The surface this antibody Fv covers joins a lysine- and arginine-rich helix, neighbouring strands and loops, and the C-terminal helix of its target, a HicA-family addiction module toxin from the Patescibacteria group.

Target sequence: MPKLPIVMPGKVVKALKRAGFIKARQTGSHLILWHPETKTTVSIPIHPKTLKKGLLSGIIKESNLTLEEFLKLL

Starting design: VH: QVQLQQSGPRLVRPSQTLSLTCAISGDSNPRADNYLSWIRQSPSRGLEWLGRTDVGIFPTNEYAVSVKSRITVNPDTSRNQFTLQLNSVTPEDTALYYCARSEFPYGGPPKAYWGQGTLVTVSS VL: QSALTQPASVSGSPGQSITISCTGTSSLVGRYSHVTWYQQHPDKAPKVLLYYASIRASGVSSRFSGSKSGNTASLTISGLQAEDQADYHCSSTLNGGYVVFGGGTKLTVL

Predicted structure:
């Protein structure tokens, strides 16, 4: 069974861009991505720390990816 | 509005480095997440995506496996241009080279702009 | 051979509809793959027709439509016109990051 990875926000953004997400907007603390086909949005914190696993799990779920799918995009 | 103008040599000798430049005019980079790509086309292999870079707050690069060891795509946002460097070229690198700029990582719409093409011959 | 398979050529008469297929593996024509269709006239750069398999680029006629089912994306051109004679390319993403083009299809309008 795959485990949630320990990753920086930049790695998550790269994986989501590989899944077809693009920038919708940026706040001072978050990058908002959206997928033009599915109309799904996700919010990624802009900070130099690895993401807490609960937050990462929520981002993966909001992006409509399984963990296995997300891991393949890293 | 946005135009991409390519420049660089048309003849390169084997083993040298192919360097091409793509200048962007008409609309300075309005988004931080624009993708800058190089694609080539030859009669024997058709269209080949070579790679891309993005200039957003989380910049990334992606390169085709076939050229990954030899290629660099470098943005120069201060001069609103980007370059392709392909090392150790052989005659198989002879192709029509295109640059492209888009909002999408795969070089597609809705706002994708392509350069005019530069035919590069690799020959002694 | 390209990892995305297109027929080498198709033909049709003015007014007819034709379909060009683009077939790959599930990693190339699946949920994470973002199929793009291009039209290329001789001596010109490719022009994007459709993206995400079915969304028309700005300014593209509704005669061009696309779909994706299983591992195959399809471009349909209805009401063929002489100016539709061109090369047609598909592309998709491999493992979400690398772009792969099909071999291309020459459309002849009879």
């Amino acid at each position: 069974m795959p485990k949630l990875p320990i990753v920086m926000p930049g790695k998550v953004v790269k994986a989501l861009k590989r899944a077809g997400f693009i920038k919708a907007r940026q706040t001072g603390s978050h990058l908002i991505l959206w997928h033009p086909e599915t109309k799904t949005t996700v919010s990624i914190p802009i900070h130099p720390k690895t993401l807490k696993k609960g937050l990462l799990s929520g981002i993966i779920k909001e992006s409509n990816l399984t963990l296995e799918e997300f891991l393949k995009l890293l | 509005q946005v135009q991409l103008q390519q420049s660089g040599p048309r003849l390169v000798r084997p083993s040298q480095t192919l360097s091409l430049t793509c200048a962007i005019s008409g609309d300075s980079n309005p988004r931080a997440d624009n993708y800058l790509s190089w694609i080539r086309q030859s009669p024997s292999r058709g269209l080949e995506w070579l790679g891309r870079t993005d200039v957003g707050i989380f910049p990334t690069n992606e390169y085709a496996v076939s050229v990954k060891s030899r290629i660099t795509v470098n943005p120069d946002t201060s001069r609103n241009q980007f370059t392709l460097q392909l090392n150790s070229v052989t005659p198989e690198d002879t192709a029509l080279y295109y640059c492209a700029r888009s909002e999408f990582p795969y070089g597609g719409p809705p706002k994708a702009y392509w350069g005019q093409g530069t035919l590069v011959t690799v020959s002694s | 051979q390209s990892a995305l398979t297109q027929p080498a050529s198709v033909s049709g008469s003015p007014g007819q509809s034709i379909t060009i297929s683009c077939t790959g593996t599930s990693s190339l024509v699946g949920r994470y793959s973002h199929v793009t269709w291009y039209q290329q006239h001789p001596d010109k750069a490719p022009k994007v027709l459709l993206y995400y398999a079915s969304i028309r680029a700005s300014g593209v006629s509704s005669r061009f439509s696309g779909s994706k089912s299983g591992n195959t994306a399809s471009l349909t051109i209805s009401g063929l016109q002489a100016e539709d004679q061109a090369d047609y390319h598909c592309s998709s993403t491999l493992n979400g990051g690398y772009v792969v083009f099909g071999g291309g299809t020459k459309l002849t309008v009879l």

All structures and binding outcomes here are computed predictions, not measurements. Numbering is sequential along each chain, and binder residues are labelled heavy-chain or light-chain. Each variant is built on and compared with the incumbent, the best design so far.

## Variant 1

Q: Light-chain R31, in CDR-L1, forms a salt bridge with target E69 and a hydrogen bond to the target N64 backbone. Should R31→Y go into affinity maturation?

A: Optional; predicted binding seems unaffected, and the incumbent stays. Tyrosine makes no lasting contact, but the pose shifts and light-chain K68 pairs with target E37, perhaps offsetting the loss.

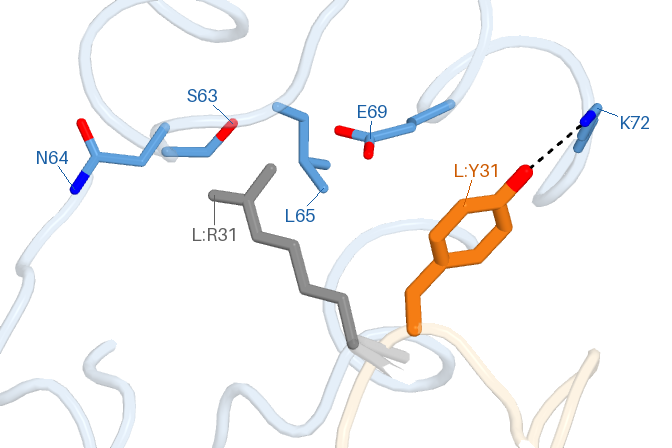
Light-chain R31→Y near target N64 and E69, with the old side chain gray, the new one orange and target residues blue. Only one of the repeated predictions is pictured each time, with dashes for its possible hydrogen bonds; the description keeps to bonds found in a majority of the models.

## Variant 2

Q: Heavy-chain F58, in CDR-H2, lies against target P9, G10, V13, L31 and I46. Light-chain R31 holds target N64 and E69, while light-chain N95 has no stable partner. Does combining heavy-chain F58→M with light-chain R31→N and N95→H enhance affinity?

A: No, predicted affinity is greatly diminished. The variant cannot be placed reliably on the target. Losing both the aromatic packing and the salt bridge may be responsible, but no swap can be singled out.

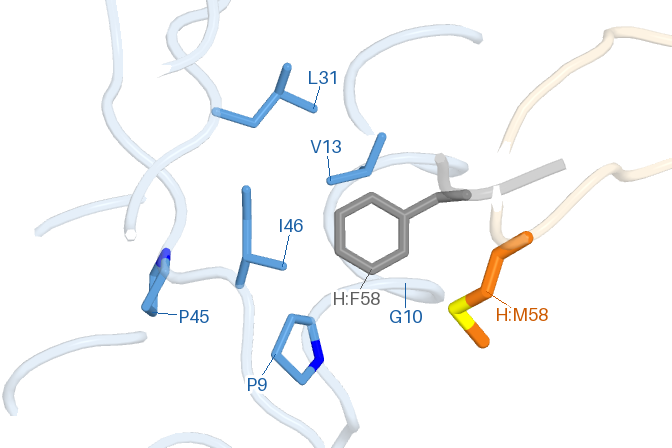
Heavy-chain F58→M, overlaid on the incumbent's pose, beside target P9, V13, L31 and I46.

## Variant 3

Q: Light-chain G96, in CDR-L3, only grazes target R18 and L73. Would you keep G96→Y or drop it?

A: Either way; modelled binding hardly shifts, so glycine stays. The new residue makes a backbone hydrogen bond to target R18 and leans on target K72. Contact with a flexible lysine may be worth little.

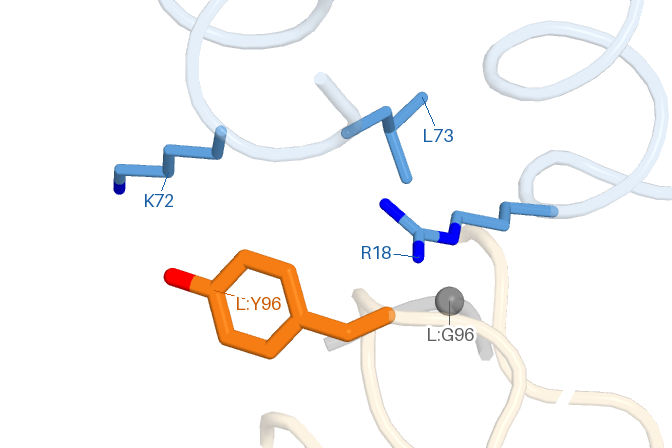
Light-chain G96→Y with target R18, K72 and L73.

## Variant 4

Q: Light-chain Y32, in CDR-L1, rests on target L65 and E69, hydrogen-bonding to the latter. If Y32→H were made, would binding suffer?

A: No, it is predicted to hold steady, and the incumbent stands. Histidine loses target L65 but keeps both interactions with E69, so a smaller polar ring apparently suffices.

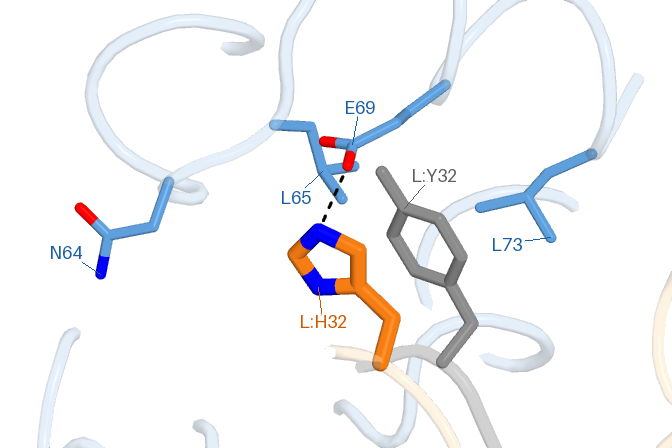
Light-chain Y32→H with target L65 and E69.

## Variant 5

Q: Light-chain H34, in CDR-L1, sits against target A19 and G20 and hydrogen-bonds to their backbones. How does H34→I look for binding?

A: Promising: predicted binding improves, and this becomes the incumbent. Isoleucine gives up the hydrogen bonds but still covers target G20, while light-chain I55 gains contact with target P36. A nonpolar side chain may suit the flat glycine surface because it costs less to bury than histidine.

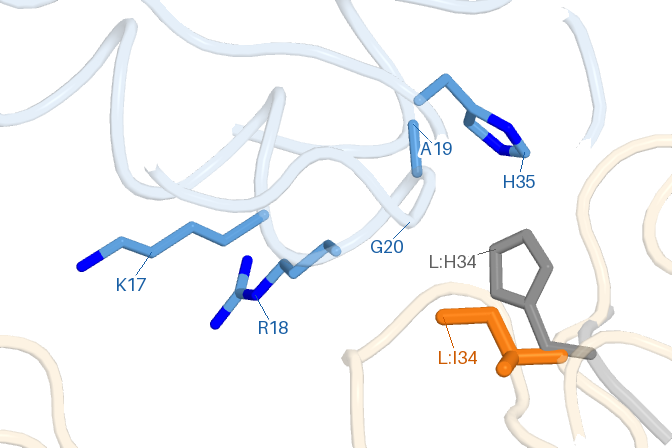
Light-chain H34→I with target A19 and G20.

## Variant 6

Q: Light-chain Y32 still touches target L65 and hydrogen-bonds to target E69. Is Y32→R likely to harm binding?

A: No, it is predicted to be neutral and is not carried forward. Arginine forms a salt bridge with target E69 and bonds to the target N64 backbone. Light-chain R31 loses its own bond to that backbone, suggesting an exchange with little net gain.

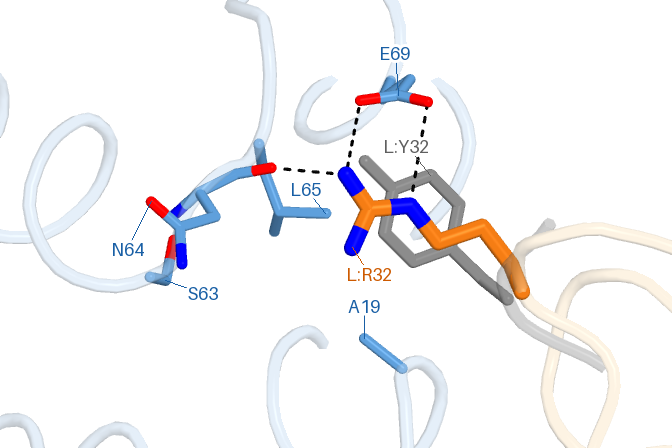
Light-chain Y32→R with target N64, L65 and E69.

## Variant 7

Q: Heavy-chain G107, in CDR-H3, just brushes target W34. Should G107→I go into affinity maturation?

A: No; it is predicted to undermine binding severely. Isoleucine finds no stable partner, and the contacts do not explain so large a loss. The loop may need glycine's small size or backbone freedom.

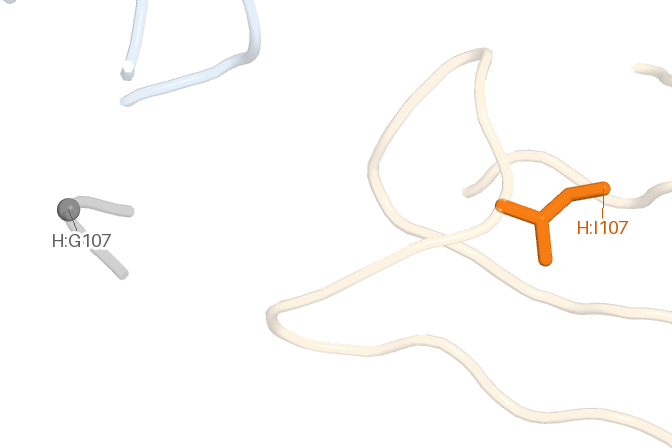
Heavy-chain G107→I, with the earlier binder overlaid on the new pose and no target residue near enough to draw.

## Variant 8

Q: Light-chain Y52, in CDR-L2, spans target G20, H35, P36 and E37 and hydrogen-bonds to the G20 backbone. Does Y52→R enhance affinity over the incumbent?

A: No, computed affinity is diminished. Arginine pairs with target E37 and bonds to the target P36 backbone, but the pose shifts and light-chain R31 loses target N64 and E69. The ring's broad contact probably seats the binder better than the new salt bridge does.

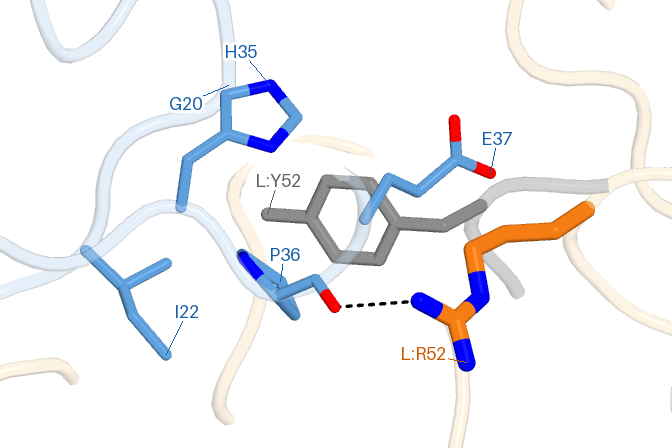
Light-chain Y52→R with target G20, H35, P36 and E37.

## Variant 9

Q: Light-chain R31 still holds target N64 and E69 in the incumbent, which now carries light-chain I34. Would you keep R31→Y here or drop it?

A: Drop it; predicted binding suffers. Tyrosine again loses both interactions, and this time no replacement salt bridge appears. That may be why the same swap is tolerated in the starting design but costly here.

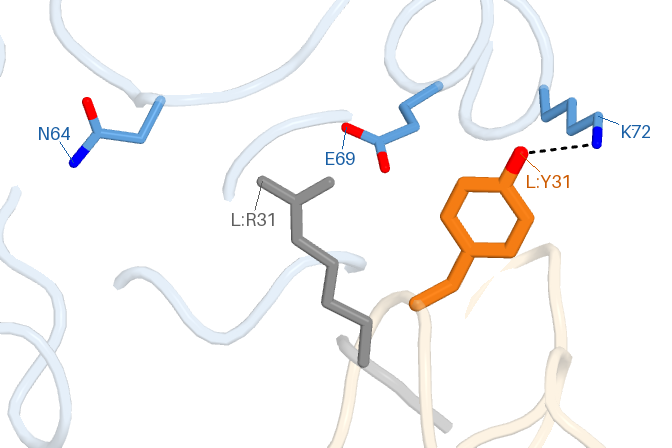
Light-chain R31→Y with target N64, E69 and K72.

## Variant 10

Q: Heavy-chain N61 makes a backbone hydrogen bond to target K14, heavy-chain G107 skims target W34, and light-chain R31 engages target N64 and E69. If heavy-chain N61→D and G107→P were made with light-chain R31→S, would binding suffer?

A: Yes, it is expected to suffer. None of the new residues keeps a steady hold on the target. Earlier variants make the lost glycine and arginine plausible causes, though the three effects cannot be separated.

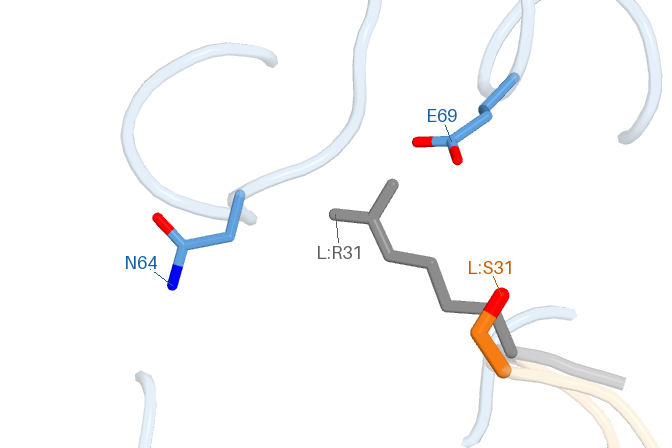
Light-chain R31→S with target N64 and E69.

## Variant 11

Q: Heavy-chain F58 covers the patch around target V13, light-chain Y32 meets target L65 and E69, and light-chain Y52 spans target G20 and H35 to E37. How does heavy-chain F58→V with light-chain Y32→L and Y52→N look?

A: Poor; modelled binding deteriorates sharply. On the target, valine no longer reaches P9 or G10, leucine touches E69 and L73 without a hydrogen bond, and asparagine holds only E37. Replacing three aromatic rings together probably sacrifices too much packing.

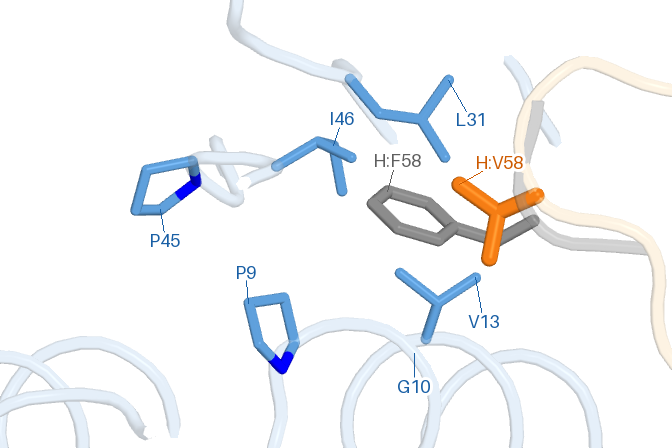
Heavy-chain F58→V with target P9, G10, V13, L31 and I46.

## Variant 12

Q: Heavy-chain L36, in CDR-H1, and heavy-chain P105 and A112, in CDR-H3, make no lasting target contact. Is combining L36→Y, P105→E and A112→G likely to be harmful?

A: No, it is predicted to be beneficial, and all three enter the incumbent. Only the glutamate reaches the target, grazing I22, while heavy-chain D33 gains a hydrogen bond to the target K23 backbone. The benefit may come indirectly through loop shape, with no single swap taking the credit.

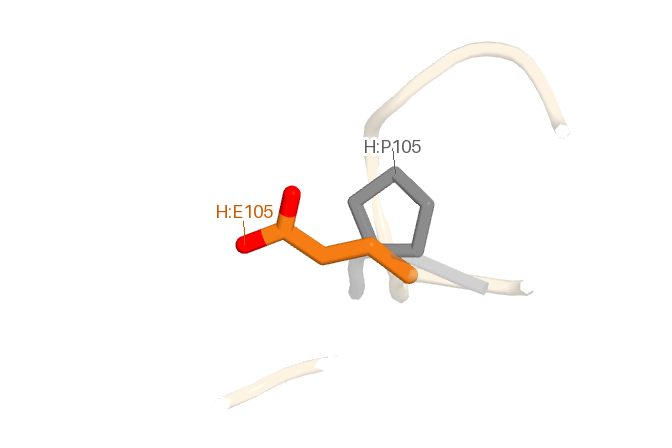
Heavy-chain P105→E, with no target residue near enough to draw.

## Variant 13

Q: Light-chain G97, in CDR-L3, scarcely reaches target R18. Should G97→R go into affinity maturation?

A: Yes; it is predicted to boost binding and joins the incumbent. Arginine lies along target R18 and hydrogen-bonds to the target L74 backbone, which may outweigh repulsion between the like charges. Heavy-chain contacts also rearrange: I57 and F58 gain backbone hydrogen bonds to target K17, while heavy-chain D33 loses a salt bridge to it.

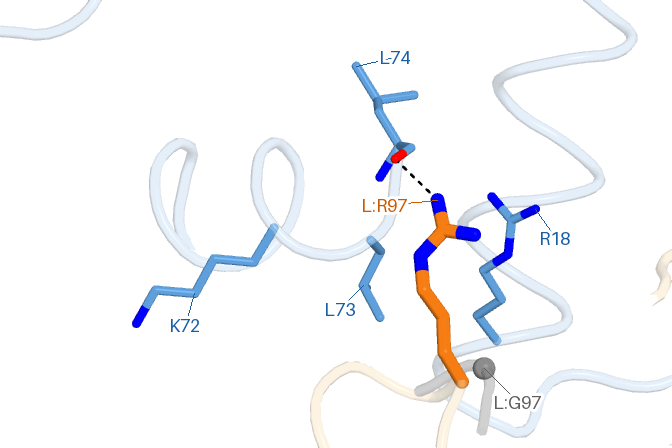
Light-chain G97→R with target R18 and L74.

## Variant 14

Q: Light-chain Y32 now rests on target N64 and L65 and bonds to the N64 backbone. Does Y32→R enhance affinity over this incumbent?

A: No, predicted affinity is comparable, so tyrosine stays. Arginine keeps target L65 and trades N64 for a salt bridge with E69, apparently an even exchange.

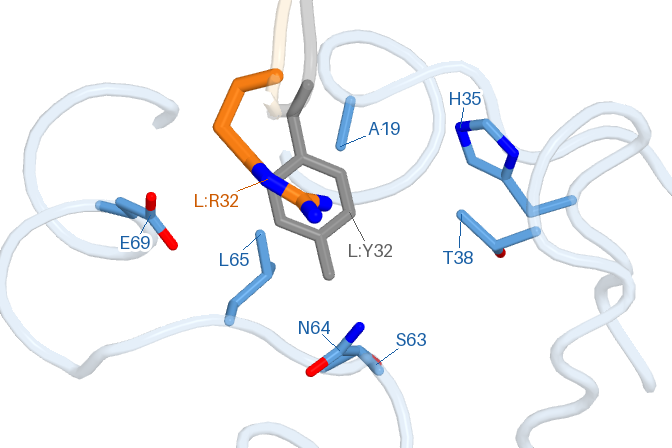
Light-chain Y32→R among target N64, L65 and E69.

## Variant 15

Q: Light-chain I55, in CDR-L2, leans on target P36. Would you keep I55→K or drop it?

A: Either way; computed binding barely moves, and the incumbent remains. Lysine leaves the proline and sits near the like-charged target K39. Solvent may screen the charges, and the lost contact seems dispensable.

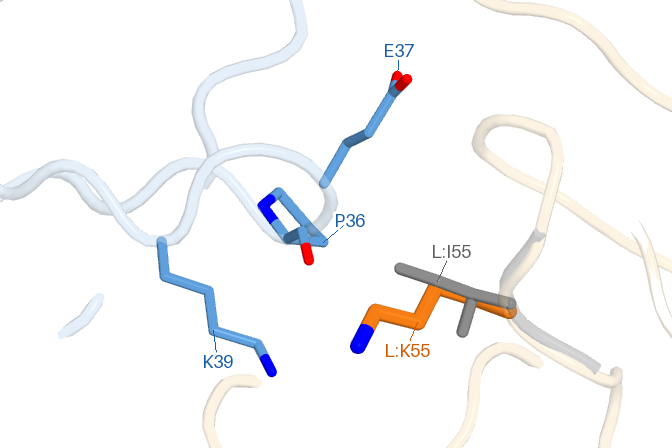
Light-chain I55→K with target P36, E37 and K39.

## What the target wants

The best design is variant 13, carrying heavy-chain L36→Y, P105→E and A112→G with light-chain H34→I and G97→R. It is predicted to bind far better than the start, with a confidently modelled interface.

Final design: VH: QVQLQQSGPRLVRPSQTLSLTCAISGDSNPRADNYYSWIRQSPSRGLEWLGRTDVGIFPTNEYAVSVKSRITVNPDTSRNQFTLQLNSVTPEDTALYYCARSEFEYGGPPKGYWGQGTLVTVSS VL: QSALTQPASVSGSPGQSITISCTGTSSLVGRYSIVTWYQQHPDKAPKVLLYYASIRASGVSSRFSGSKSGNTASLTISGLQAEDQADYHCSSTLNGRYVVFGGGTKLTVL

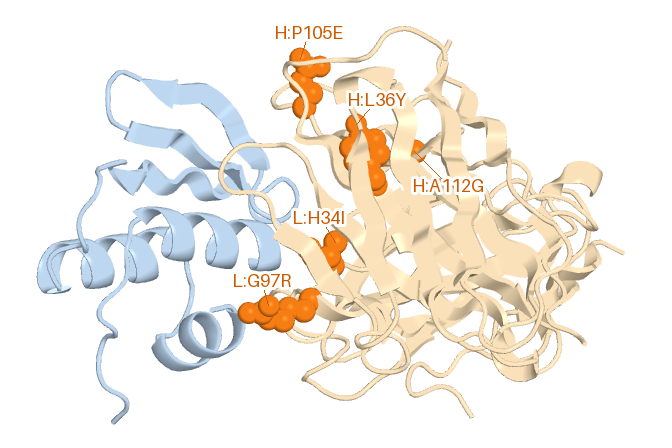
The final complex, with the target pale blue, the binder pale orange and side chains that differ from the start as orange spheres.

The predictions favor nonpolar cover over target G20 from light-chain I34, with the ring of light-chain Y52 extending across target H35 to E37. They also favor arginine at light-chain 31, facing target N64 and E69, and at light-chain 97, reaching the target L74 backbone. Light-chain 32 accepts tyrosine, histidine or arginine, all hydrogen-bond donors, and light-chain 55 tolerates lysine.

Heavy-chain F58 covers the hydrophobic patch around target V13 and I46, where a large ring seems preferable, although it is only ever swapped alongside other residues. Acidic heavy-chain D54 and E62 pair with target K17 and R18 but go untested. The three heavy-chain loop swaps are favored as a set.

The predictions argue against replacing heavy-chain G107, trading the light-chain Y52 ring for arginine, or removing several interface aromatics at once.